# Side-chain swaps in a minibinder against a YjzC-like protein

The target was a YjzC-like protein from Bacillaceae, possibly a single domain of it.

Target sequence: MGNQQYEHATDEVVEESGAYTCEAGITKRLNKGDKFPSCPELEVATYWKHAEGHHHNSGEPVTESGTYIDEDGDEMELEEGATFPNCPKAGTPTQWRHAGN

The site lay mostly in loops, comprising target M1, Y6, E23, A24, C39 and the E41–T46 stretch, with I26 and Y47 contributed by strands. The binder was a 94-residue minibinder that faced this surface with two helices.

Starting binder: SKKLRRALRRAAEKPIRRRIRRLFQQFGKIVKKIKSRRRKRRFKKLVGKYLAKYYKLLREAKKIRSKKQAKRVLRKLRKLDKKLKRAIRRFLRQ

A model of the two together, with the target as the first chain:
Amino acid sequence: MGNQQYEHATDEVVEESGAYTCEAGITKRLNKGDKFPSCPELEVATYWKHAEGHHHNSGEPVTESGTYIDEDGDEMELEEGATFPNCPKAGTPTQWRHAGN
Amino acid sequence: SKKLRRALRRAAEKPIRRRIRRLFQQFGKIVKKIKSRRRKRRFKKLVGKYLAKYYKLLREAKKIRSKKQAKRVLRKLRKLDKKLKRAIRRFLRQ
Repeated sequence: MGNQQYEHATDEVVEESGAYTCEAGITKRLNKGDKFPSCPELEVATYWKHAEGHHHNSGEPVTESGTYIDEDGDEMELEEGATFPNCPKAGTPTQWRHAGN
Repeated sequence: SKKLRRALRRAAEKPIRRRIRRLFQQFGKIVKKIKSRRRKRRFKKLVGKYLAKYYKLLREAKKIRSKKQAKRVLRKLRKLDKKLKRAIRRFLRQ
């Protein structure tokens, strides 16, 4: 059911590390083996999907280690404390989002 | 037919899913305005109970096999919306 749907219920096991957005629009980074939490605002059961589109500009600090995709589909593993790079292909500024949206 | 049943299910599921998302956003705005920790807990408990009812209705919509069942699910949605509105109004007056 639902490729782009809110399909992961609170208390289900996270099978793939990544950023997830709940039905309230709140995004959290979750690790494989975690359980999907309740809604952070309401503290009630909710459903989660892979996060869409929180974008990081080239030059911004990386605050969360993970795999990121730029506007052109380039994937990179970036560590906390690094800087979001320019587009690997063109060398120009780009936007990065968490892989697994 | 299988094609008709699938269409009936989707037609009922879509408004319920959209309503649930809107409710989470709406409840989030309300809870932020509540100052008392005790009143926040009461609000969260109230809305959690109603959200569970909307999820139950969504599960019913996934099992629709006929136009009659689809109409019943949508009637239940309208009734649930009315009950929720009254409950929220009552809560906010306290």

All structures and binding effects were computed, not measured, and may be mistaken. Each mutant was compared with the current lead, initially the starting binder.

## 1. F24E/K44M/L51V

Binder F24, on helix 1, packed against target E23, A24, C39, L42, V44 and T46. On helix 2, K44 contacted target L42 and formed a salt bridge with E43, while L51 grazed target V44. Predicted binding was far weaker, and no reliable complex emerged. Placing a carboxylate in a largely nonpolar patch was probably costly, as was losing the salt bridge.

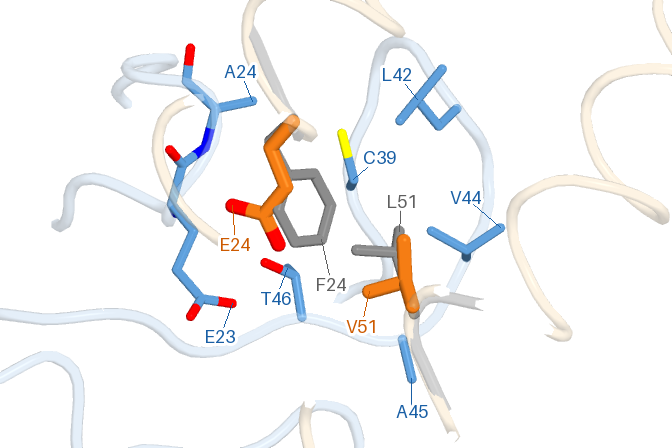
F24E and L51V, overlaid on the earlier pose near target A24, L42 and V44, with old side chains gray, new ones orange and target residues blue. Only one of the repeated predictions is pictured each time, with dashes for its possible hydrogen bonds; the text goes by what most predictions agree on, which may be fewer bonds.

## 2. I20S/Y55I

Binder I20 brushed target E23, while Y55, on helix 2, hydrogen-bonded to E23 and packed against it and target Y47. The mutant underperformed badly in silico. Its placement was uncertain, plausibly because isoleucine offered neither tyrosine's ring nor its hydroxyl.

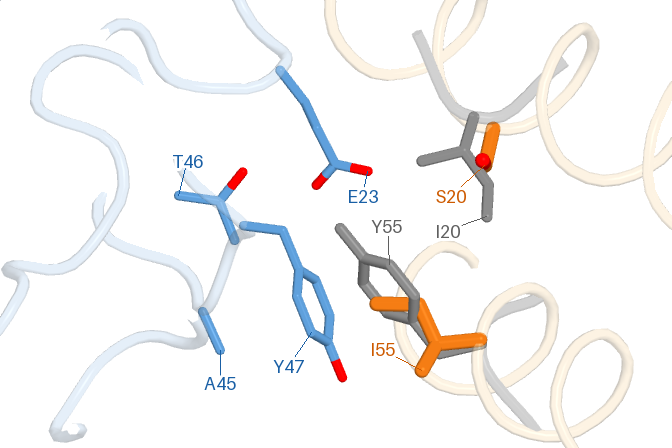
Y55I and I20S, overlaid on the earlier pose near target E23 and Y47.

## 3. R21H/K44D

Binder R21 rested on target Y6, and K44 paired with target E43. Predicted affinity decreased sharply, leaving no dependable binding mode. Aspartate at position 44 would likely repel the glutamate that lysine had attracted.

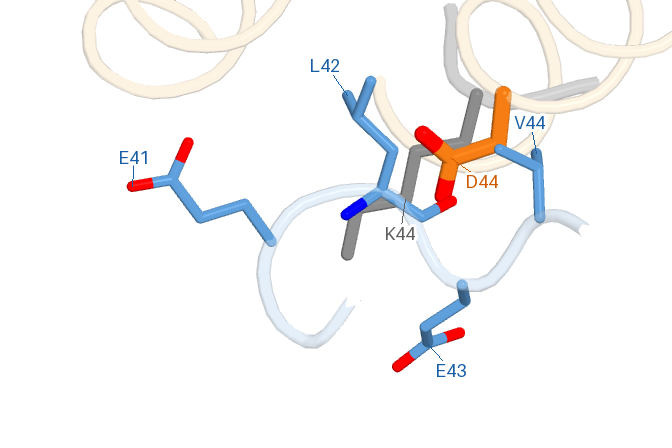
K44D beside target L42 and E43.

## 4. E13V/R21L

Binder E13 had no persistent target contact, and R21 packed only against target Y6. These swaps were predicted to strengthen binding, and the mutant became the current lead. V13 stayed clear of the target, whereas L21 packed against both target Y6 and E23. That extra packing was the likelier cause, although neither swap was tested alone.

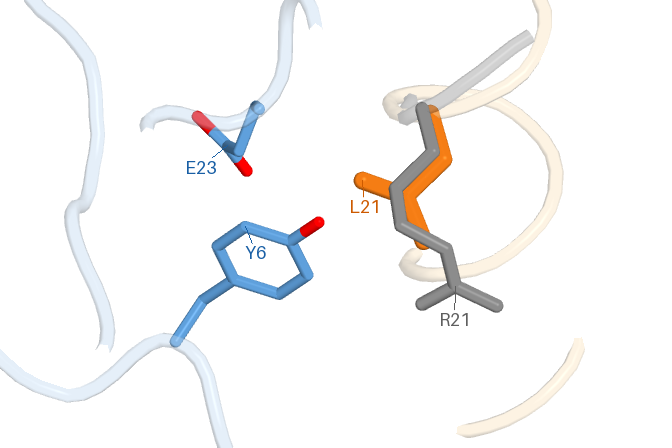
R21L with target Y6 and E23.

## 5. A11S/V13E/K32R

Binder A11 and V13 lay away from the interface, and K32 formed a salt bridge with target E41. Predicted affinity increased, so the mutant took over as the current lead, with position 13 back to glutamate. S11 and E13 made no lasting target contact. R32 kept the salt bridge and also packed against E41, and binder L51 settled onto target V44. Arginine's longer, flat-ended side chain may have covered the glutamate better.

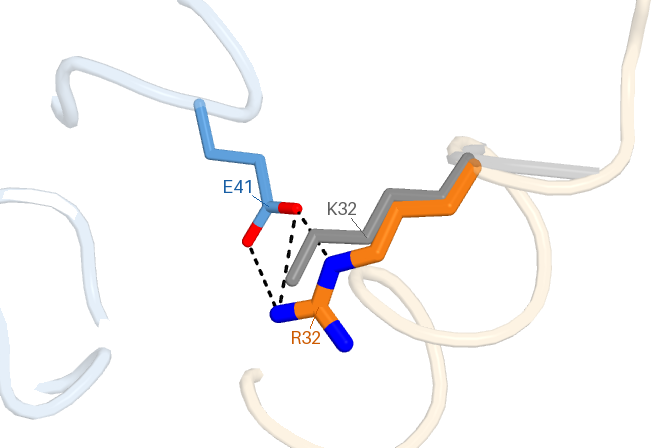
K32R at target E41, with the old binder overlaid on the new pose.

## 6. F24Y/R32K

Binder F24 occupied the patch around target A24, L42 and V44, and R32 lay against target E41. The mutant underperformed in silico. Y24 traded packing on target T46 for a hydrogen bond, K32 retained only the salt bridge, and binder L51 lost its packing on target V44. The new bond apparently did not repay the lost packing.

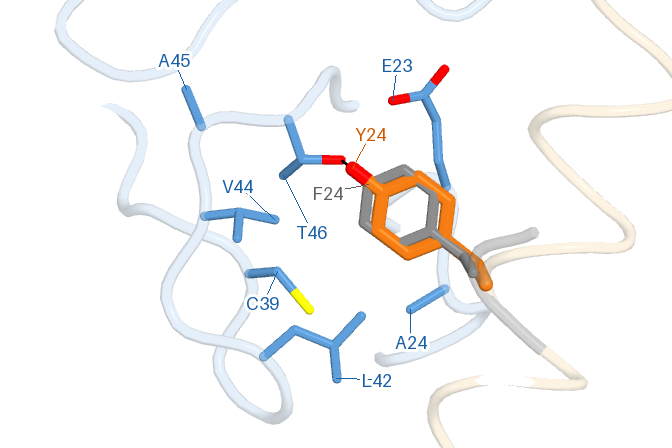
F24Y among target A24, L42, V44 and T46.

## 7. K14F/G28Q

Binder K14 had no stable target contact, and G28 only skimmed target E41 and L42. Predicted binding was essentially unchanged, and the current lead was kept. F14 stayed off the target, while Q28 packed against target A24, E41 and L42 and hydrogen-bonded to E41. These added contacts did not explain the neutral result.

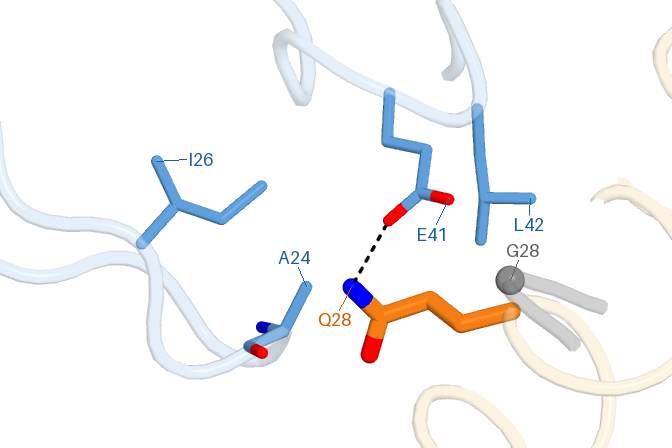
G28Q near target A24, E41 and L42.

## 8. I20L/Y55F

Binder I20 lay at the edge of target E23, to which Y55 donated a hydrogen bond. The pair was predicted to diminish binding greatly. L20 remained marginal, while F55 left E23 and packed against target A45 and Y47. Binder R17 exchanged its salt bridge with E23 for a hydrogen bond to the target Y6 backbone. Binder L58 reached target Y47, and K44 lost packing on target E43. The tyrosine hydroxyl probably helped hold the binder in register.

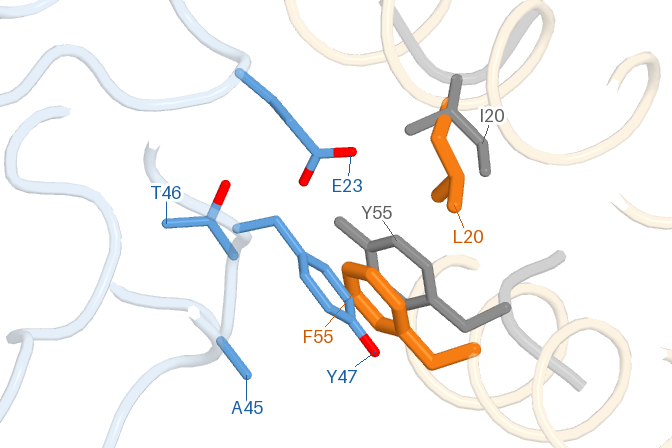
Y55F and I20L near target E23, A45 and Y47.

## 9. I20V/V31A/L51V

Binder I20 grazed target E23, V31 packed against target E41 and L42, and L51 against target V44. Predicted binding was weaker. V20 remained peripheral, A31 scarcely reached L42, and V51 only brushed target A45. The shorter side chains likely left gaps in the interface.

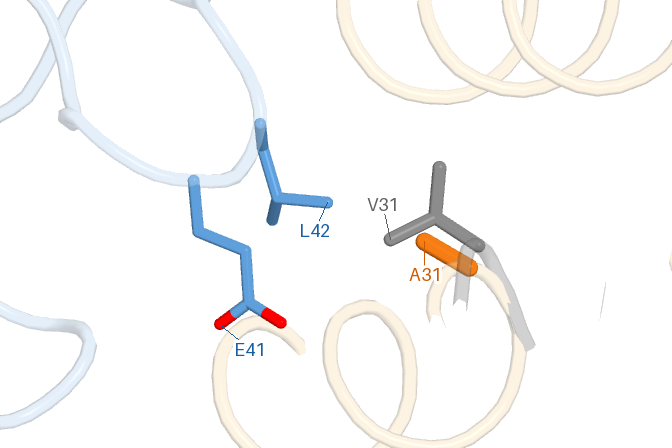
V31A opposite target E41 and L42.

## 10. I20M/L21W/Q25R

Binder I20 bordered target E23, L21 packed against target Y6 and E23, and Q25 hydrogen-bonded to the target A24 backbone. Predicted affinity decreased steeply. M20 lost contact, W21 kept the packing and added a hydrogen bond to E23, and R25 bonded to Y6 instead of A24. Elsewhere, binder R17, F24 and L51 lost their respective contacts with target E23, C39 and V44, suggesting that the bulkier residues had shifted the binder.

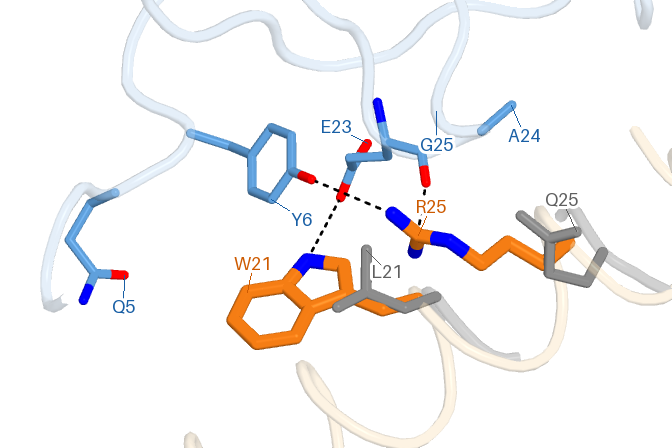
L21W and Q25R near target Y6, E23 and A24.

## 11. R17Y/Q25I

Binder R17 formed a salt bridge with target E23, and Q25 bonded to the target A24 backbone. These swaps were predicted to weaken binding. Y17 hydrogen-bonded to E23 and packed against target Y6, which binder L21 no longer did, and I25 hardly reached A24. Giving up a charge pair and a backbone bond probably outweighed the new contacts.

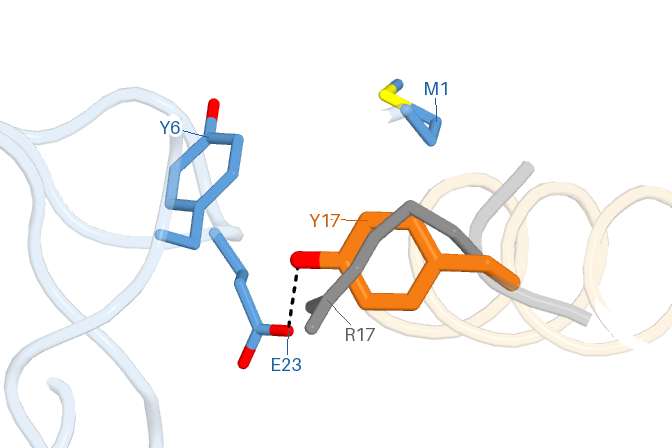
R17Y with target M1, Y6 and E23.

## 12. F24V/R32L/K44R

Binder F24 covered the central patch, while R32 and K44 paired with target E41 and E43, respectively. Predicted binding was much weaker, with no well-defined complex. Valine was probably too small to replace the ring, and leucine could not form a salt bridge. The effect of the conservative K44R swap could not be separated.

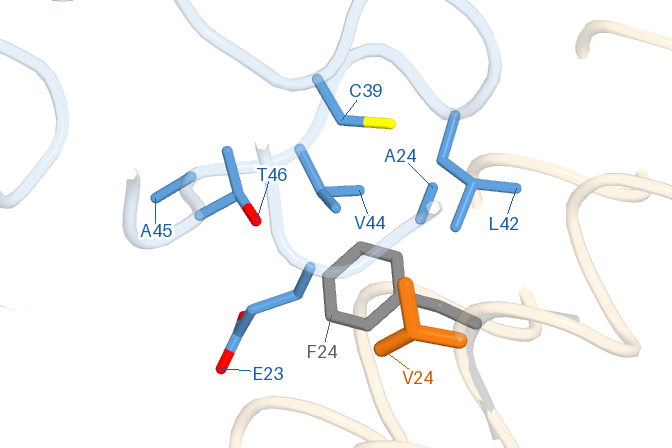
F24V facing target A24, C39, L42 and V44.

## 13. R17I/F24D/G28R

Binder R17 paired with target E23, F24 filled the central patch, and G28 sat close to target E41 and L42. The mutant underperformed by a wide margin in silico and could not be placed reliably. Like glutamate earlier, aspartate at position 24 likely suited the nonpolar surface poorly, and I17 could not supply the charge pair.

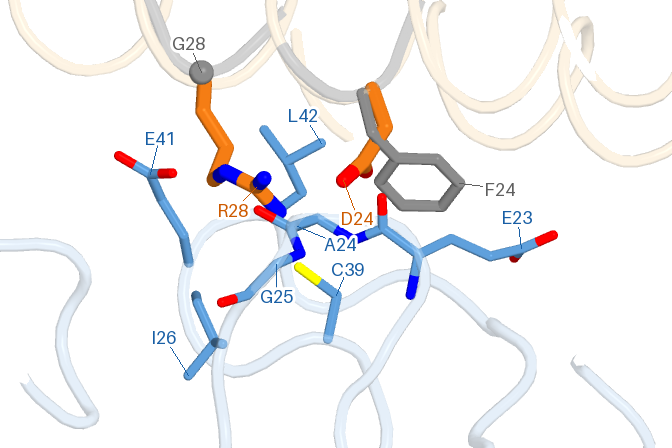
F24D and G28R, overlaid on the earlier pose near target A24, E41 and L42.

## 14. I20L/L21I/K44N

Binder I20 skimmed target E23, L21 contacted target Y6 and E23, and K44 packed against target L42 and E43, forming a salt bridge with the latter. Predicted affinity decreased. L20 and I21 reproduced the earlier contacts, whereas N44 packed against L42 and bonded to its backbone but lost E43. The missing salt bridge was the likeliest cause.

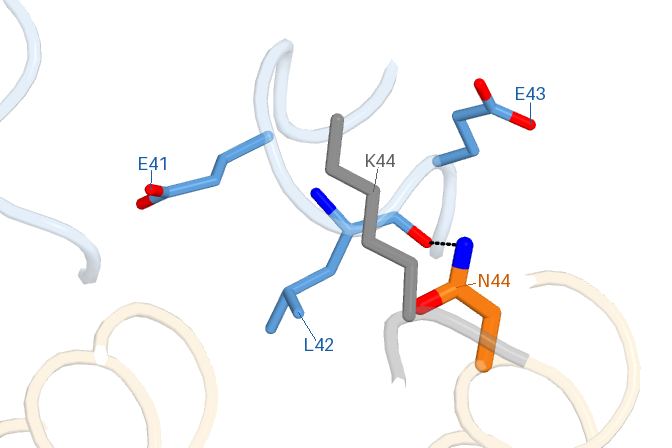
K44N beside target L42 and E43.

## 15. G28Q/V47I

Binder G28 made only glancing contact with target E41 and L42, and V47, on helix 2, had no regular partner. The combination was predicted to boost binding and became the current lead. Q28 repeated its contacts from mutant 7 and added a hydrogen bond to the target A24 backbone. I47 reached target L42 and V44, although binder F24 lost target C39. Because G28Q had brought no gain alongside K14F, isoleucine's extra carbon may have been decisive, alone or together with Q28.

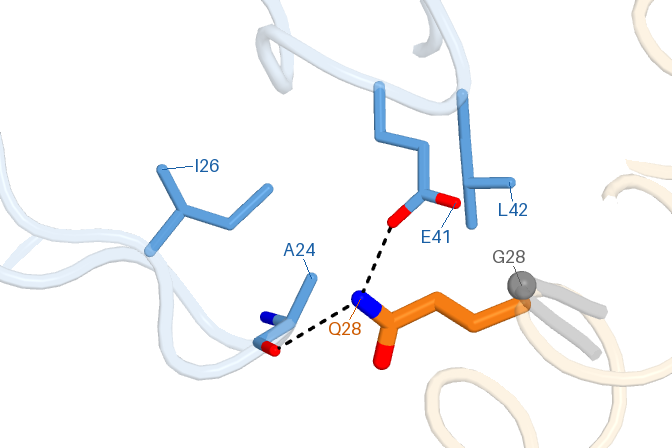
G28Q among target A24, I26, E41 and L42.

## 16. L21E/K44E

Binder L21 packed against target Y6 and E23, and K44 paired with target E43. Predicted binding was drastically weaker, and no credible complex was obtained. Each swap put a negative charge opposite a target glutamate, so repulsion was a likely cause.

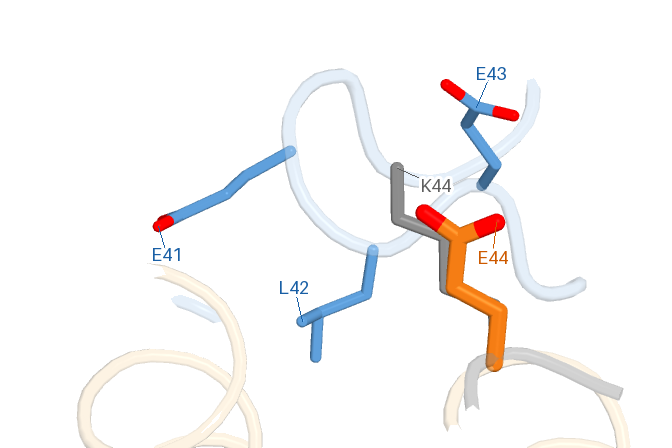
K44E, overlaid on the earlier pose near target E41 and E43.

## 17. L21Y/R32M/Y55N

Binder L21 lay against target Y6 and E23, R32 paired with target E41, and Y55 engaged target E23 and Y47. The swaps were predicted to weaken binding severely, and the binder's position was unresolved. Methionine lacked the charge for E41, and asparagine was probably too short to replace Y55.

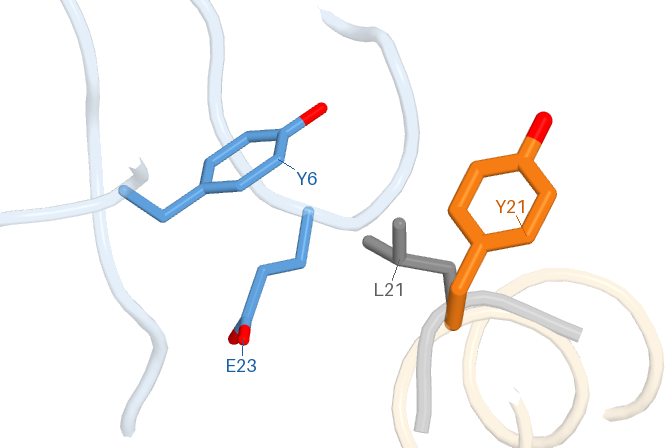
L21Y, overlaid on the earlier pose near target Y6 and E23.

## 18. R17Y/V31K

Binder R17 formed its salt bridge with target E23, and V31 packed against target E41 and L42. Predicted affinity decreased greatly, with no trustworthy binding mode. R17Y had accompanied a smaller loss in mutant 11, which suggested that lysine fitted poorly against L42 despite the nearby glutamate.

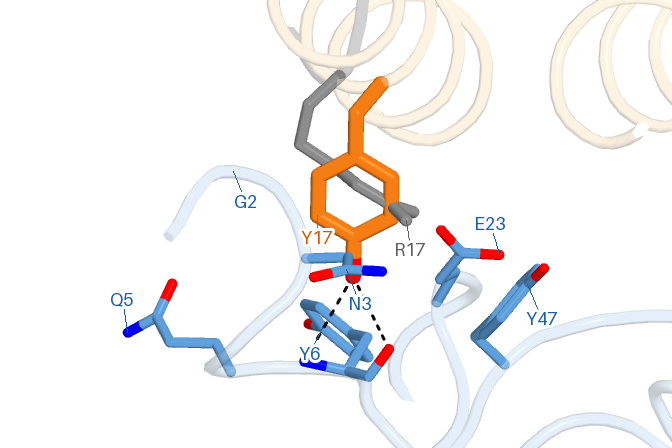
R17Y near target Y6, E23 and Y47.

## 19. L21R/Q28R

Binder L21 contacted target Y6 and E23, while Q28 packed against target A24, E41 and L42 and hydrogen-bonded to A24 and E41. The mutant underperformed in silico. R21 retained only Y6. R28 kept the A24 backbone bond, packed against target I26, E41 and L42, and formed a salt bridge with E41, while binder Q25 also bonded to A24. These gains may not have offset the loss of leucine's packing, consistent with mutant 4.

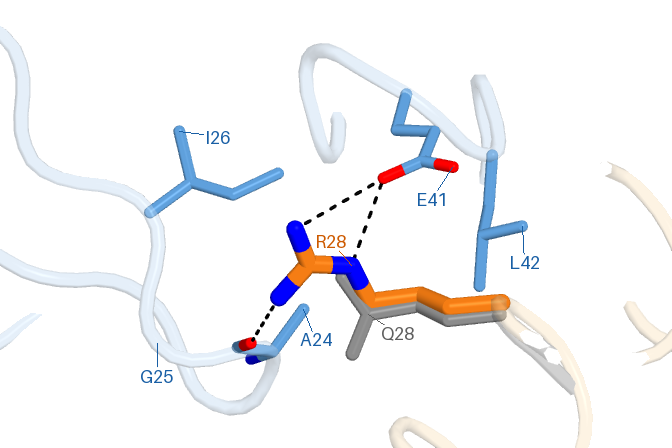
Q28R near target A24, I26, E41 and L42.

## Final design and target preferences

Mutant 15 was the best design, carrying A11S/R21L/G28Q/K32R/V47I relative to the start. Its predicted binding was far stronger than that of the starting binder, and its interface was modelled with confidence.

Final binder: SKKLRRALRRSAEKPIRRRILRLFQQFQKIVRKIKSRRRKRRFKKLIGKYLAKYYKLLREAKKIRSKKQAKRVLRKLRKLDKKLKRAIRRFLRQ

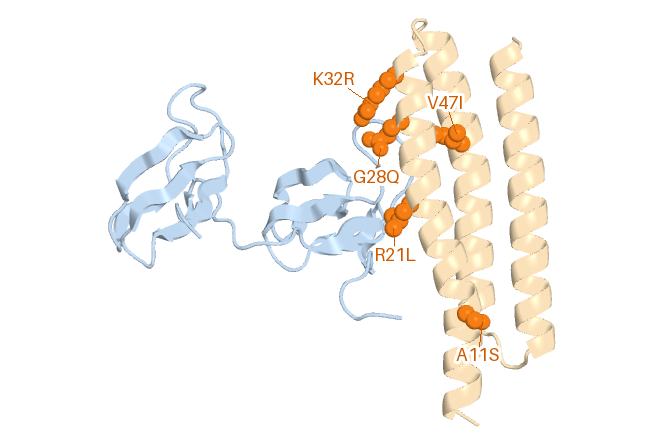
The final complex, with the target pale blue, the binder pale orange and the side chains that differ from the start as orange spheres.

The predictions favored a nonpolar center ringed by partners for the target's glutamates, although every mutant combined swaps and individual roles remained inferences. At the center, binder F24 covered target A24, L42, V44 and T46, supported by F27, V31, I47 and L51 around target L42 and V44. At the rim, the preferred arrangement paired binder R17 and the Y55 hydroxyl with target E23, R32 with target E41, and K44 with target E43. A medium-sized aliphatic residue, leucine, suited binder position 21 against target Y6, and glutamine at 28 bridged target A24 and E41.

The predictions argued against acidic residues at binder positions 21, 24 and 44, smaller side chains at 24, 31 and 51, lysine at 31, and large aromatics at 21. They also disfavored removing the Y55 hydroxyl or the positive charges at 17, 32 and 44, even where the replacement made a new hydrogen bond.